# Designing a nanobody against PLK4

The target is the cryptic POLO box 1 domain of human PLK4, a kinase that controls centriole duplication. The site spans a helix, neighbouring strands and loops, mixing hydrophobic and positively charged side chains.

Target sequence: TLRSITSPLVAHRLKPIRQKTKKAVVSILDSEEVCVELVKEYASQEYVKEVLQISSDGNTITIYYPNGGRGFPLADRPPSPTDNISRYSFDNLPEKYWRKYQYASRFVQLVRSK

Starting nanobody: EVQLVESGGGLVKPGGSLRLSCAASGFLTDFEIMAWFRQAPGKEREFVSAISRGGSTEYARSVKGRFTISRDNAKNSLYLQMNSLRAEDTAVYYCAAGIIPVRAADEDEYWYWGQGTLVTVSS

Here is the predicted structure of the unmutated complex.
């Protein structure tokens, strides 16, 4: 698969940054973890529906759905993890999450290049 | 914060021309792909044209031969030259961009969007 030709992202020693896009918020946290918050709009308000939190070495991906899947209002930082989380290694990340990881990886590469 | 700002929209008669511009500003503007989408009143947003960083282009069938997309990577700008305009080209035109390779017509693959510029083609 495409995953077999890509190295995990590396976010060590990058300054925190939070960038809003149309579909998501991508950030590098103080912990050097990388976070992708998937955002949906309801009644002119934006809610975080899904979060991918990626370790600084890119090898551990934690996925959760805030507020039992109902979403959590978009704020200045990712919502806290819920009780129902999934955790995967880079090598075993399900295909449905790969594009989001790929986006995070490219984001980190571009941040580092500055 | 990355911003995409469209300009150049306006009122033009059928058969006329307009040139749209989109300026990207902010921290992360090194886009792999940029595109134009449009939304006419009462209709779903539709793909117009896309251009990769390397210059490869794609056009919707309805605009091919009449519209020309281009980009200036040094200025972080995207352009759409619209010729032989028709009433059905009336729409709000949106600039969109992505930092990873995407299928050009799949709007969900573009994570950066502008607010739009109105083009009205009317007698």
């Amino acid at each position: 698969t495409l995953r077999s030709i890509t190295s995990p992202l590396v976010a060590h020693r990058l300054k925190p940054i939070r960038q809003k896009t149309k579909k998501a918020v991508v950030s590098i946290l103080d912990s050097e973890e990388v976070c992708v918050e998937l955002v949906k709009e309801y009644a002119s308000q934006e809610y975080v529906k899904e979060v991918l939190q990626i370790s600084s070495d890119g090898n551990t991906i934690t996925i959760y759905y805030p507020n039992g899947g109902r979403g959590f209002p978009l704020a200045d930082r990712p919502p806290s993890p819920t009780d129902n989380i999934s955790r995967y290694s880079f090598d075993n990340l399900p295909e449905k999450y790969w594009r989001k990881y790929q986006y995070a990886s490219r984001f980190v590469q571009l941040v580092r290049s500055k | 914060e990355v911003q995409l700002v469209e300009s150049g929209g306006g009122l033009v008669k059928p058969g006329g021309s307009l040139r749209l511009s989109c300026a990207a500003s902010g921290f992360l503007t090194d886009f792999e792909i940029m595109a134009w989408f449009r939304q006419a009143p009462g209709k779903e947003r539709e793909f117009v044209s896309a251009i990769s960083r390397g210059g490869s282009t794609e056009y919707a069938r309805s605009v091919k031969g009449r519209f020309t997309i281009s980009r200036d990577n040094a200025k972080n700008s995207l352009y759409l030259q619209m010729n032989s305009l028709r009433a059905e080209d009336t729409a709000v035109y949106y600039c969109a961009a992505g930092i990873i390779p995407v299928r050009a017509a799949d709007e969900d693959e573009y994570w950066y969007w502008g607010q739009g510029t109105l083009v009205t083609v009317s007698s």

All structures and binding outcomes here are computed predictions, not measurements. Numbering is sequential along each chain, without an antibody scheme. Every substitution is made in the best binder so far, called the baseline.

## Mutant 1

Q: Binder V102 has no steady contact, E109 salt-bridges target R99, and W111 rests against target T21, K23, A24, V26, V36 and Y103. Is affinity gained or lost with V to D at position 102, E to Y at 109 and W to F at 111?

A: Predicted affinity falls sharply. No reliable pose emerges, so contacts cannot identify the cause.

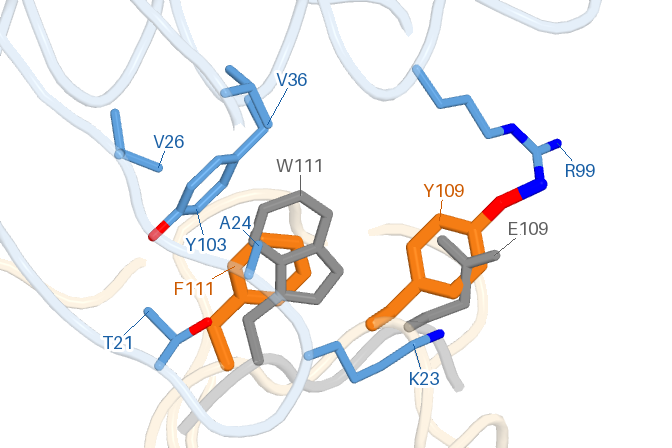
Positions 111 (W to F) and 109 (E to Y), old side chains gray and new orange, with target residues including V26, R99 and Y103 in blue. In every panel, a dashed line is a polar contact in that particular model; some don't hold up in repeat predictions, and the text doesn't count them.

## Mutant 2

Q: Binder R103 has no steady contact. Which way would binding move with R to Y at position 103?

A: Upward, the prediction says, and this becomes the baseline. The tyrosine only grazes target R99, but binder F27 gains a backbone hydrogen bond to target Q19, and binder L28 reaches target V111 and K114. Removing positive charge near a basic surface may help.

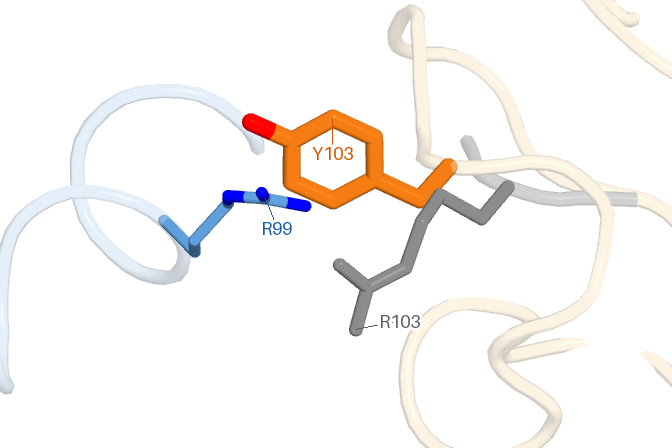
R to Y at position 103, beside target R99.

## Mutant 3

Q: Binder R53 lies near the like-charged target R106, binder Y103 grazes target R99, and D108 salt-bridges target K23. Is binding increased, decreased or unchanged by R to S at position 53, Y to D at 103 and D to E at 108?

A: Essentially unchanged, as modelled, so the baseline stays. E108 keeps the salt bridge, suggesting either acid serves, while S53 and D103 make no steady contact.

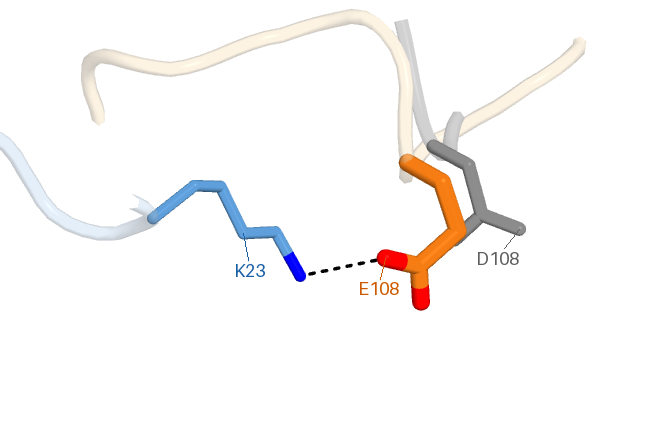
D to E at position 108, beside target K23.

## Mutant 4

Q: Binder E109 pairs with target R99, and W111 sits between the target's strands and helix. Do E to W at position 109 and W to L at 111 gain or lose affinity?

A: They lose much predicted affinity, leaving no dependable pose. Removing a salt bridge and a large ring together may explain it.

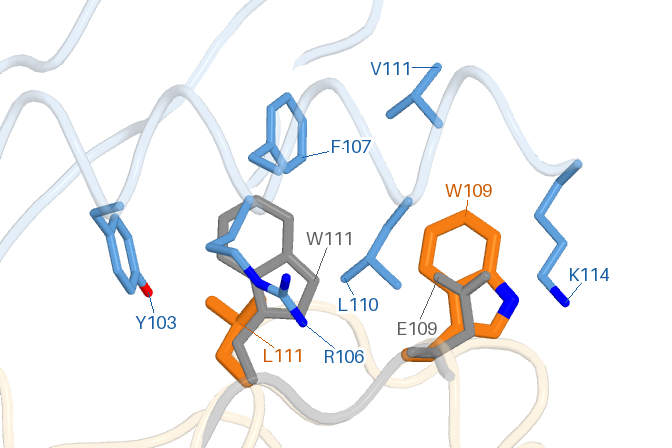
Positions 111 (W to L) and 109 (E to W), with the old binder laid onto the new pose, near target Y103, F107 and L110.

## Mutant 5

Q: Binder L28, in CDR1, contacts target F107, L110, V111 and K114. Where would L to V at position 28 move binding?

A: Downward, by prediction. Of those partners, valine keeps only L110, probably because it is too short to span the patch.

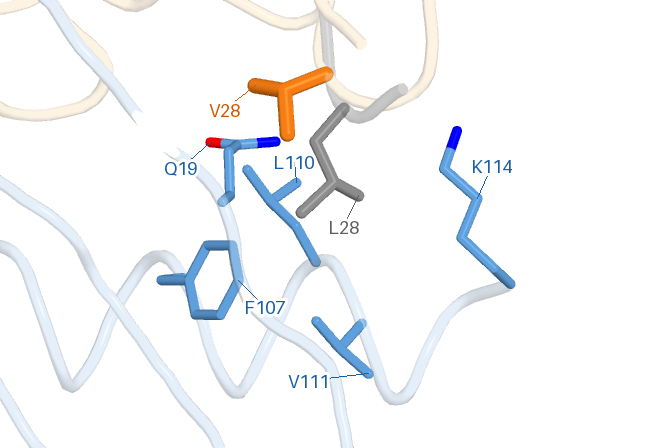
L to V at position 28, with target F107, L110, V111 and K114.

## Mutant 6

Q: Binder T29 and G98 lack steady contacts. How would you classify the effect of T to S at position 29 with G to S at 98?

A: Predicted binding increases, and both enter the baseline. S98 hydrogen-bonds to target Y103 as binder Y112 lets go of it, and binder D30 gains a salt bridge to target R106. S29 touches nothing steadily, making S98 the likelier contributor, though neither is tested alone.

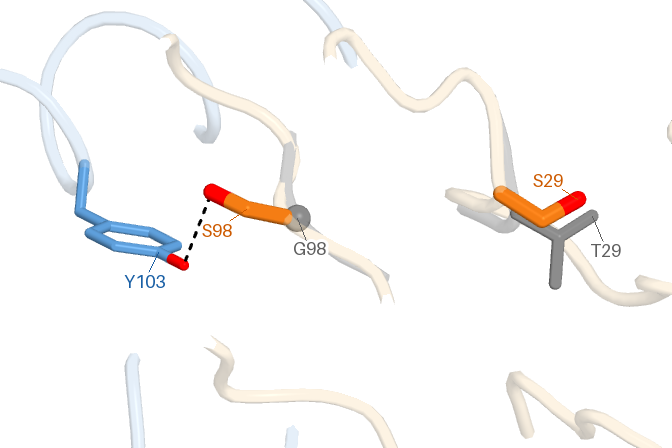
Positions 98 (G to S) and 29 (T to S), with target Y103.

## Mutant 7

Q: Binder R53 is near target R106, and I99 lies against target Y103, R106, F107 and L110. Is affinity gained or lost with R to E at position 53 and I to V at 99?

A: Lost, in the prediction. E53 finds no partner and V99 no longer reaches target F107. Reduced hydrophobic packing is a plausible cause.

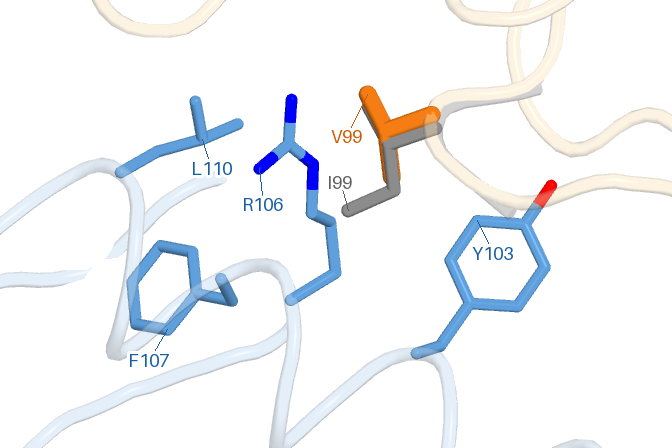
I to V at position 99, with target Y103, R106, F107 and L110.

## Mutant 8

Q: Binder D30 salt-bridges target R106 and touches target L110. If the baseline acquires D to H at position 30, which way does binding move?

A: Slightly downward, as computed. Histidine only brushes target R106, L110 and K114, so the cost probably reflects the missing charge pair.

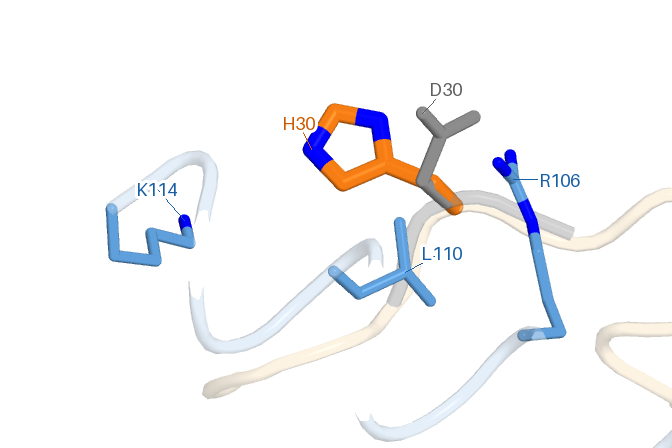
D to H at position 30, with target R106, L110 and K114.

## Mutant 9

Q: Binder D30 pairs with target R106, P101 grazes target Q102, and W111 reaches the target's strands. Is binding increased, decreased or unchanged by D to M at position 30, P to Q at 101 and W to Y at 111?

A: Decreased, as modelled. M30 loses the salt bridge, and Q101 grazes target R99. Y111 keeps a backbone hydrogen bond with target K22 but misses target V26 and V36. Either loss could matter.

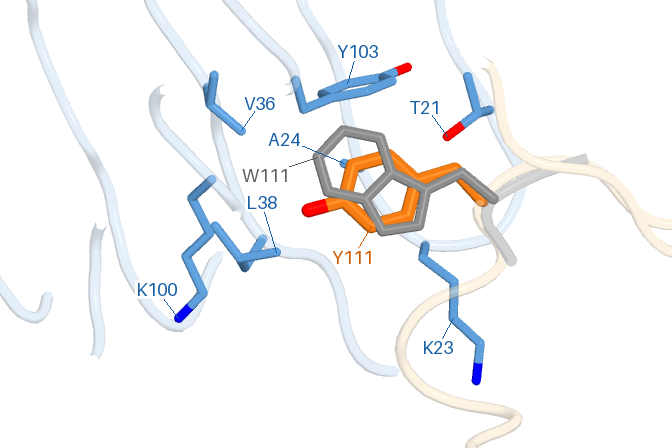
W to Y at position 111, with target K23, A24, V36 and Y103.

## Mutant 10

Q: Binder S52 and S56, in CDR2, have no steady contacts. Do S to T at position 52 and S to R at 56 gain or lose affinity?

A: Neither; predicted affinity is about conserved and the baseline stays. The new side chains also lack contacts, which likely explains the tolerance.

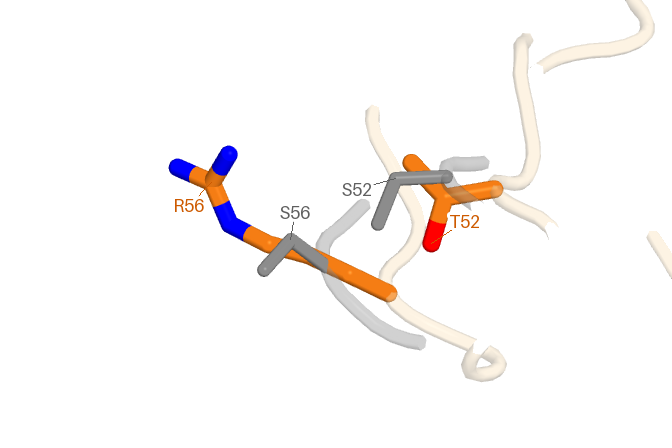
Positions 52 (S to T) and 56 (S to R), with no target residue close enough to draw.

## Mutant 11

Q: Binder I99 lies on the target helix, W111 reaches the strands, and Y112 hydrogen-bonds to target Q19. Where would binding go with I to A at position 99, W to D at 111 and Y to H at 112?

A: Far downward, by prediction, with no trustworthy pose. Stripping large hydrophobic side chains from CDR3 probably removes too much packing.

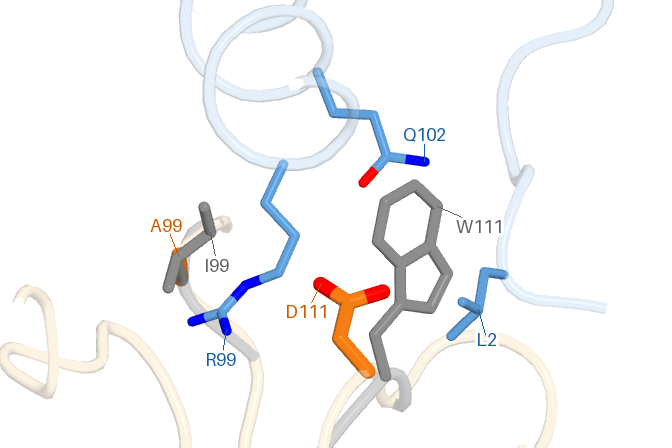
Positions 111 (W to D) and 99 (I to A), with the old binder laid onto the new pose, near target L2, R99 and Q102.

## Mutant 12

Q: Binder P101 grazes target Q102, A105 has no steady contact, and E107 grazes target K23. How would you classify P to E at position 101, A to P at 105 and E to D at 107?

A: Predicted binding increases, and all three join the baseline. E101 brushes target R99, D107 brushes target K23 and P105 has no partner, so contacts explain little. Added negative charge or altered loop stiffness might contribute.

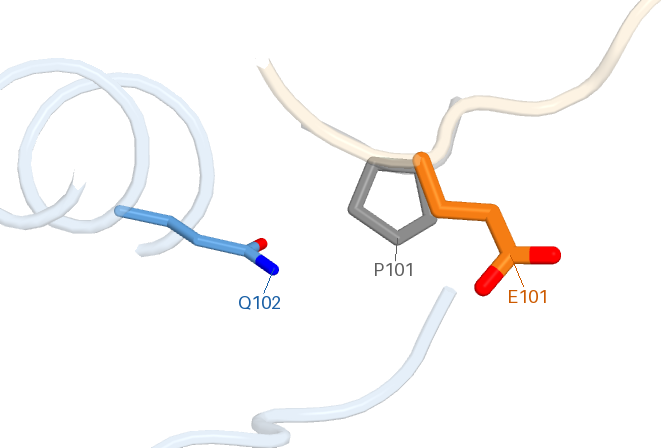
P to E at position 101, beside target Q102.

## Mutant 13

Q: Binder F27 rests on target I17 and K114, while Y110 grazes target K23. Is affinity gained or lost with F to Y at position 27 and Y to W at 110?

A: A large loss is predicted. Y27 keeps the old contacts, while W110 presses against target V36, R99, K100 and Y103, and the pose shifts. The bulkier W110 may displace the binder, but its effect is not isolated.

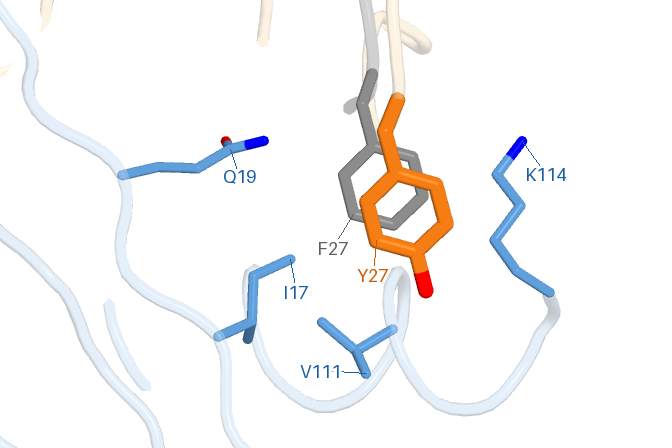
F to Y at position 27, with target I17, Q19, V111 and K114.

## Mutant 14

Q: Binder W111 contacts target K23, A24, V26, V36 and Y103. Which way would W to E at position 111 move binding?

A: Steeply downward, as computed. Glutamate keeps the backbone bond with target K22 but packs only against target T21 and Y103. Despite the nearby lysines, this spot apparently needs a broad hydrophobic ring.

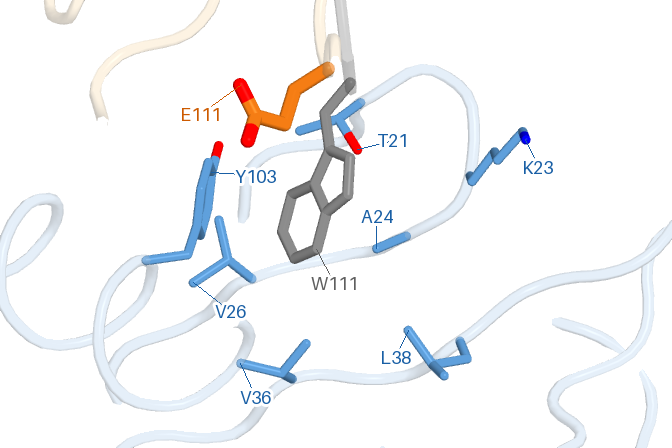
W to E at position 111, with target A24, V26, V36 and Y103.

## Mutant 15

Q: Binder I99 and I100 together cover target R99, Q102, Y103, R106, F107 and L110. Is binding increased, decreased or unchanged by I to W at position 99 and I to Y at 100?

A: Greatly decreased, as modelled. W99 additionally reaches target T21 and V26, and Y100 hydrogen-bonds to the backbone of target R99, but binder D30 loses target R106 and L110. The rings may crowd the interface.

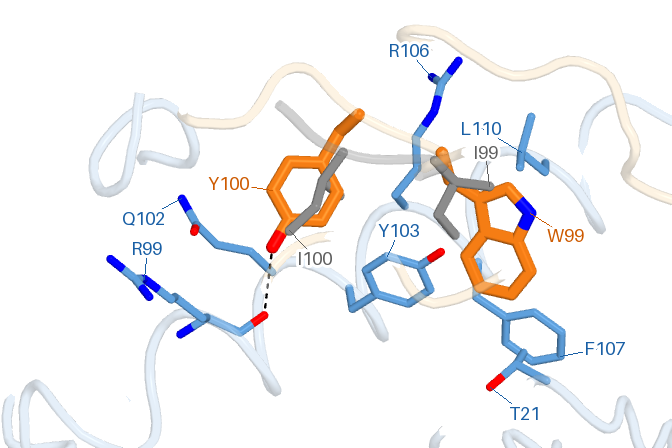
Positions 99 (I to W) and 100 (I to Y), with target Q102, Y103, R106 and F107.

## Mutant 16

Q: Binder I99 contacts target Y103, R106, F107 and L110. Does I to Y at position 99 gain or lose affinity?

A: It loses heavily in the prediction. Tyrosine hydrogen-bonds to target Q19 but gives up target F107, and binder I100 loses target R106. Since mutants with smaller residues here also fare worse, isoleucine's size and shape seem to matter.

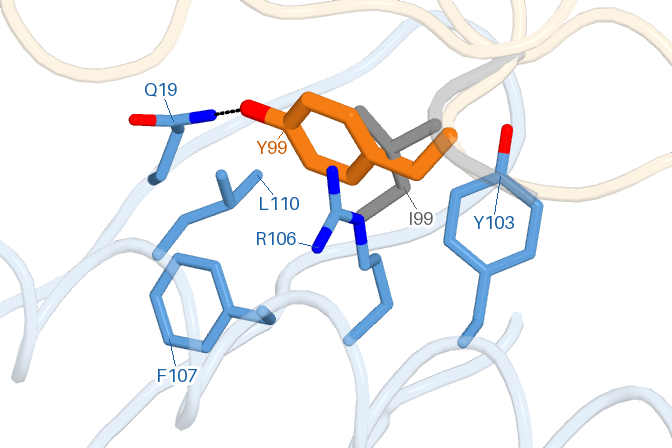
I to Y at position 99, with target Q19, Y103, R106 and F107.

## Mutant 17

Q: Binder L28 now contacts target Q19, F107, L110, V111 and K114. Where would L to V at position 28 move binding on this baseline?

A: Slightly downward, by prediction. Valine misses target V111 and K114 but keeps the rest, perhaps explaining the milder cost than in mutant 5.

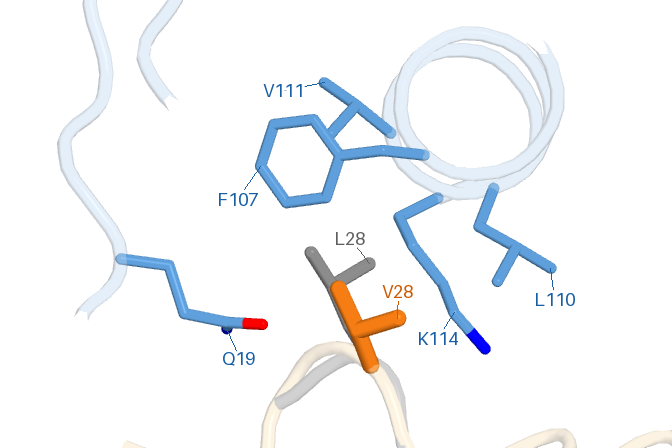
L to V at position 28, with target Q19, F107, L110, V111 and K114.

## Mutant 18

Q: Binder D107 grazes target K23, D108 salt-bridges it, and E109 pairs with target R99. How would you classify D to E at positions 107 and 108 with E to D at 109?

A: Predicted binding is about unchanged, and the baseline stays. Both salt bridges survive, suggesting that charge matters more than length here.

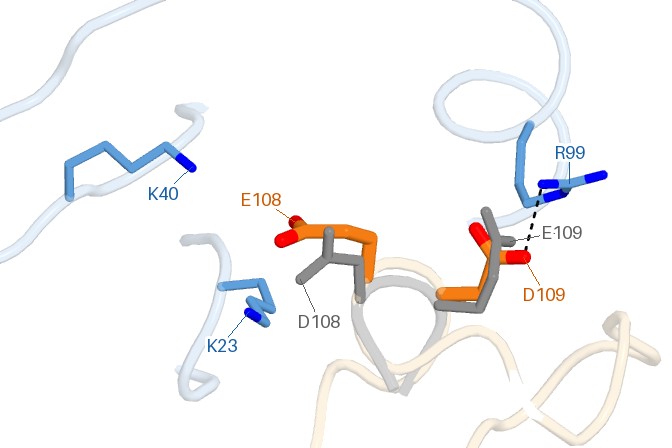
Positions 109 (E to D) and 108 (D to E), with target K23, K40 and R99.

## Mutant 19

Q: Binder V102 lightly touches target T1 and R99. Is affinity gained or lost with V to T at position 102?

A: A little predicted affinity is lost. Threonine brushes only target R99, and such faint contacts offer no clear explanation.

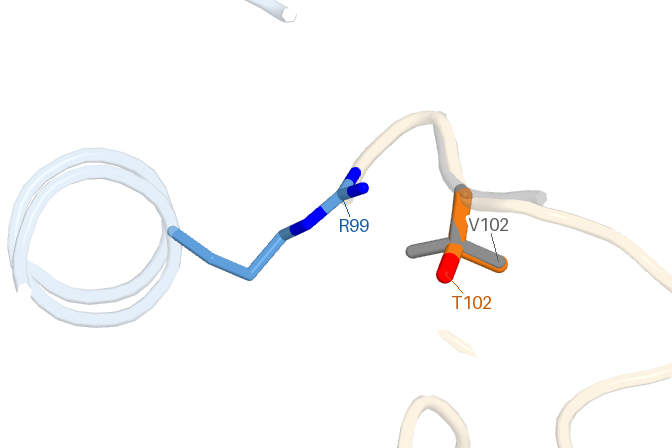
V to T at position 102, beside target R99.

## What the target wants

The best design is mutant 12, predicted to bind far better than the start. It carries T to S at position 29, G to S at 98, P to E at 101, R to Y at 103, A to P at 105 and E to D at 107.

Final sequence: EVQLVESGGGLVKPGGSLRLSCAASGFLSDFEIMAWFRQAPGKEREFVSAISRGGSTEYARSVKGRFTISRDNAKNSLYLQMNSLRAEDTAVYYCAASIIEVYAPDDDEYWYWGQGTLVTVSS

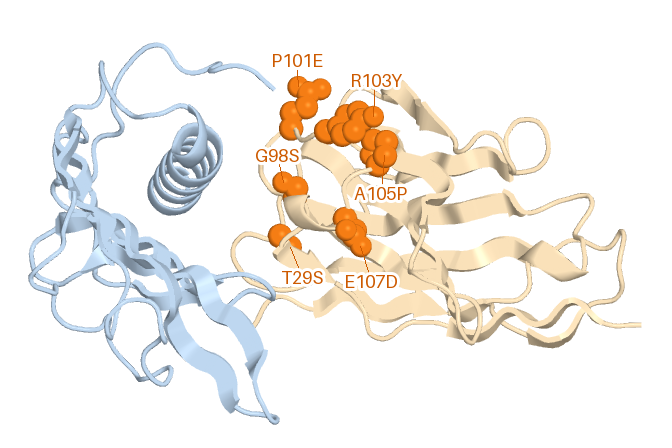
The final complex, target pale blue and binder pale orange, with side chains that differ from the start as orange spheres.

The predictions favor keeping the binder's hydrophobic anchors: tryptophan at 111 between the target's strands and helix, isoleucine at 99 on the helix, and leucine at 28 reaching target F107 and V111. Binder F27, I100 and Y112 extend this surface.

Around it, they favor acids at binder positions 30, 108 and 109, facing target R106, K23 and R99 respectively, and possibly a small hydroxyl side chain at 98 for target Y103. The predicted gains come from positions with little or no previous contact. Avoid shrinking the anchors, putting charge at 111 or an aromatic ring at 99, and be wary of extra bulk at binder position 110, even when it adds contacts.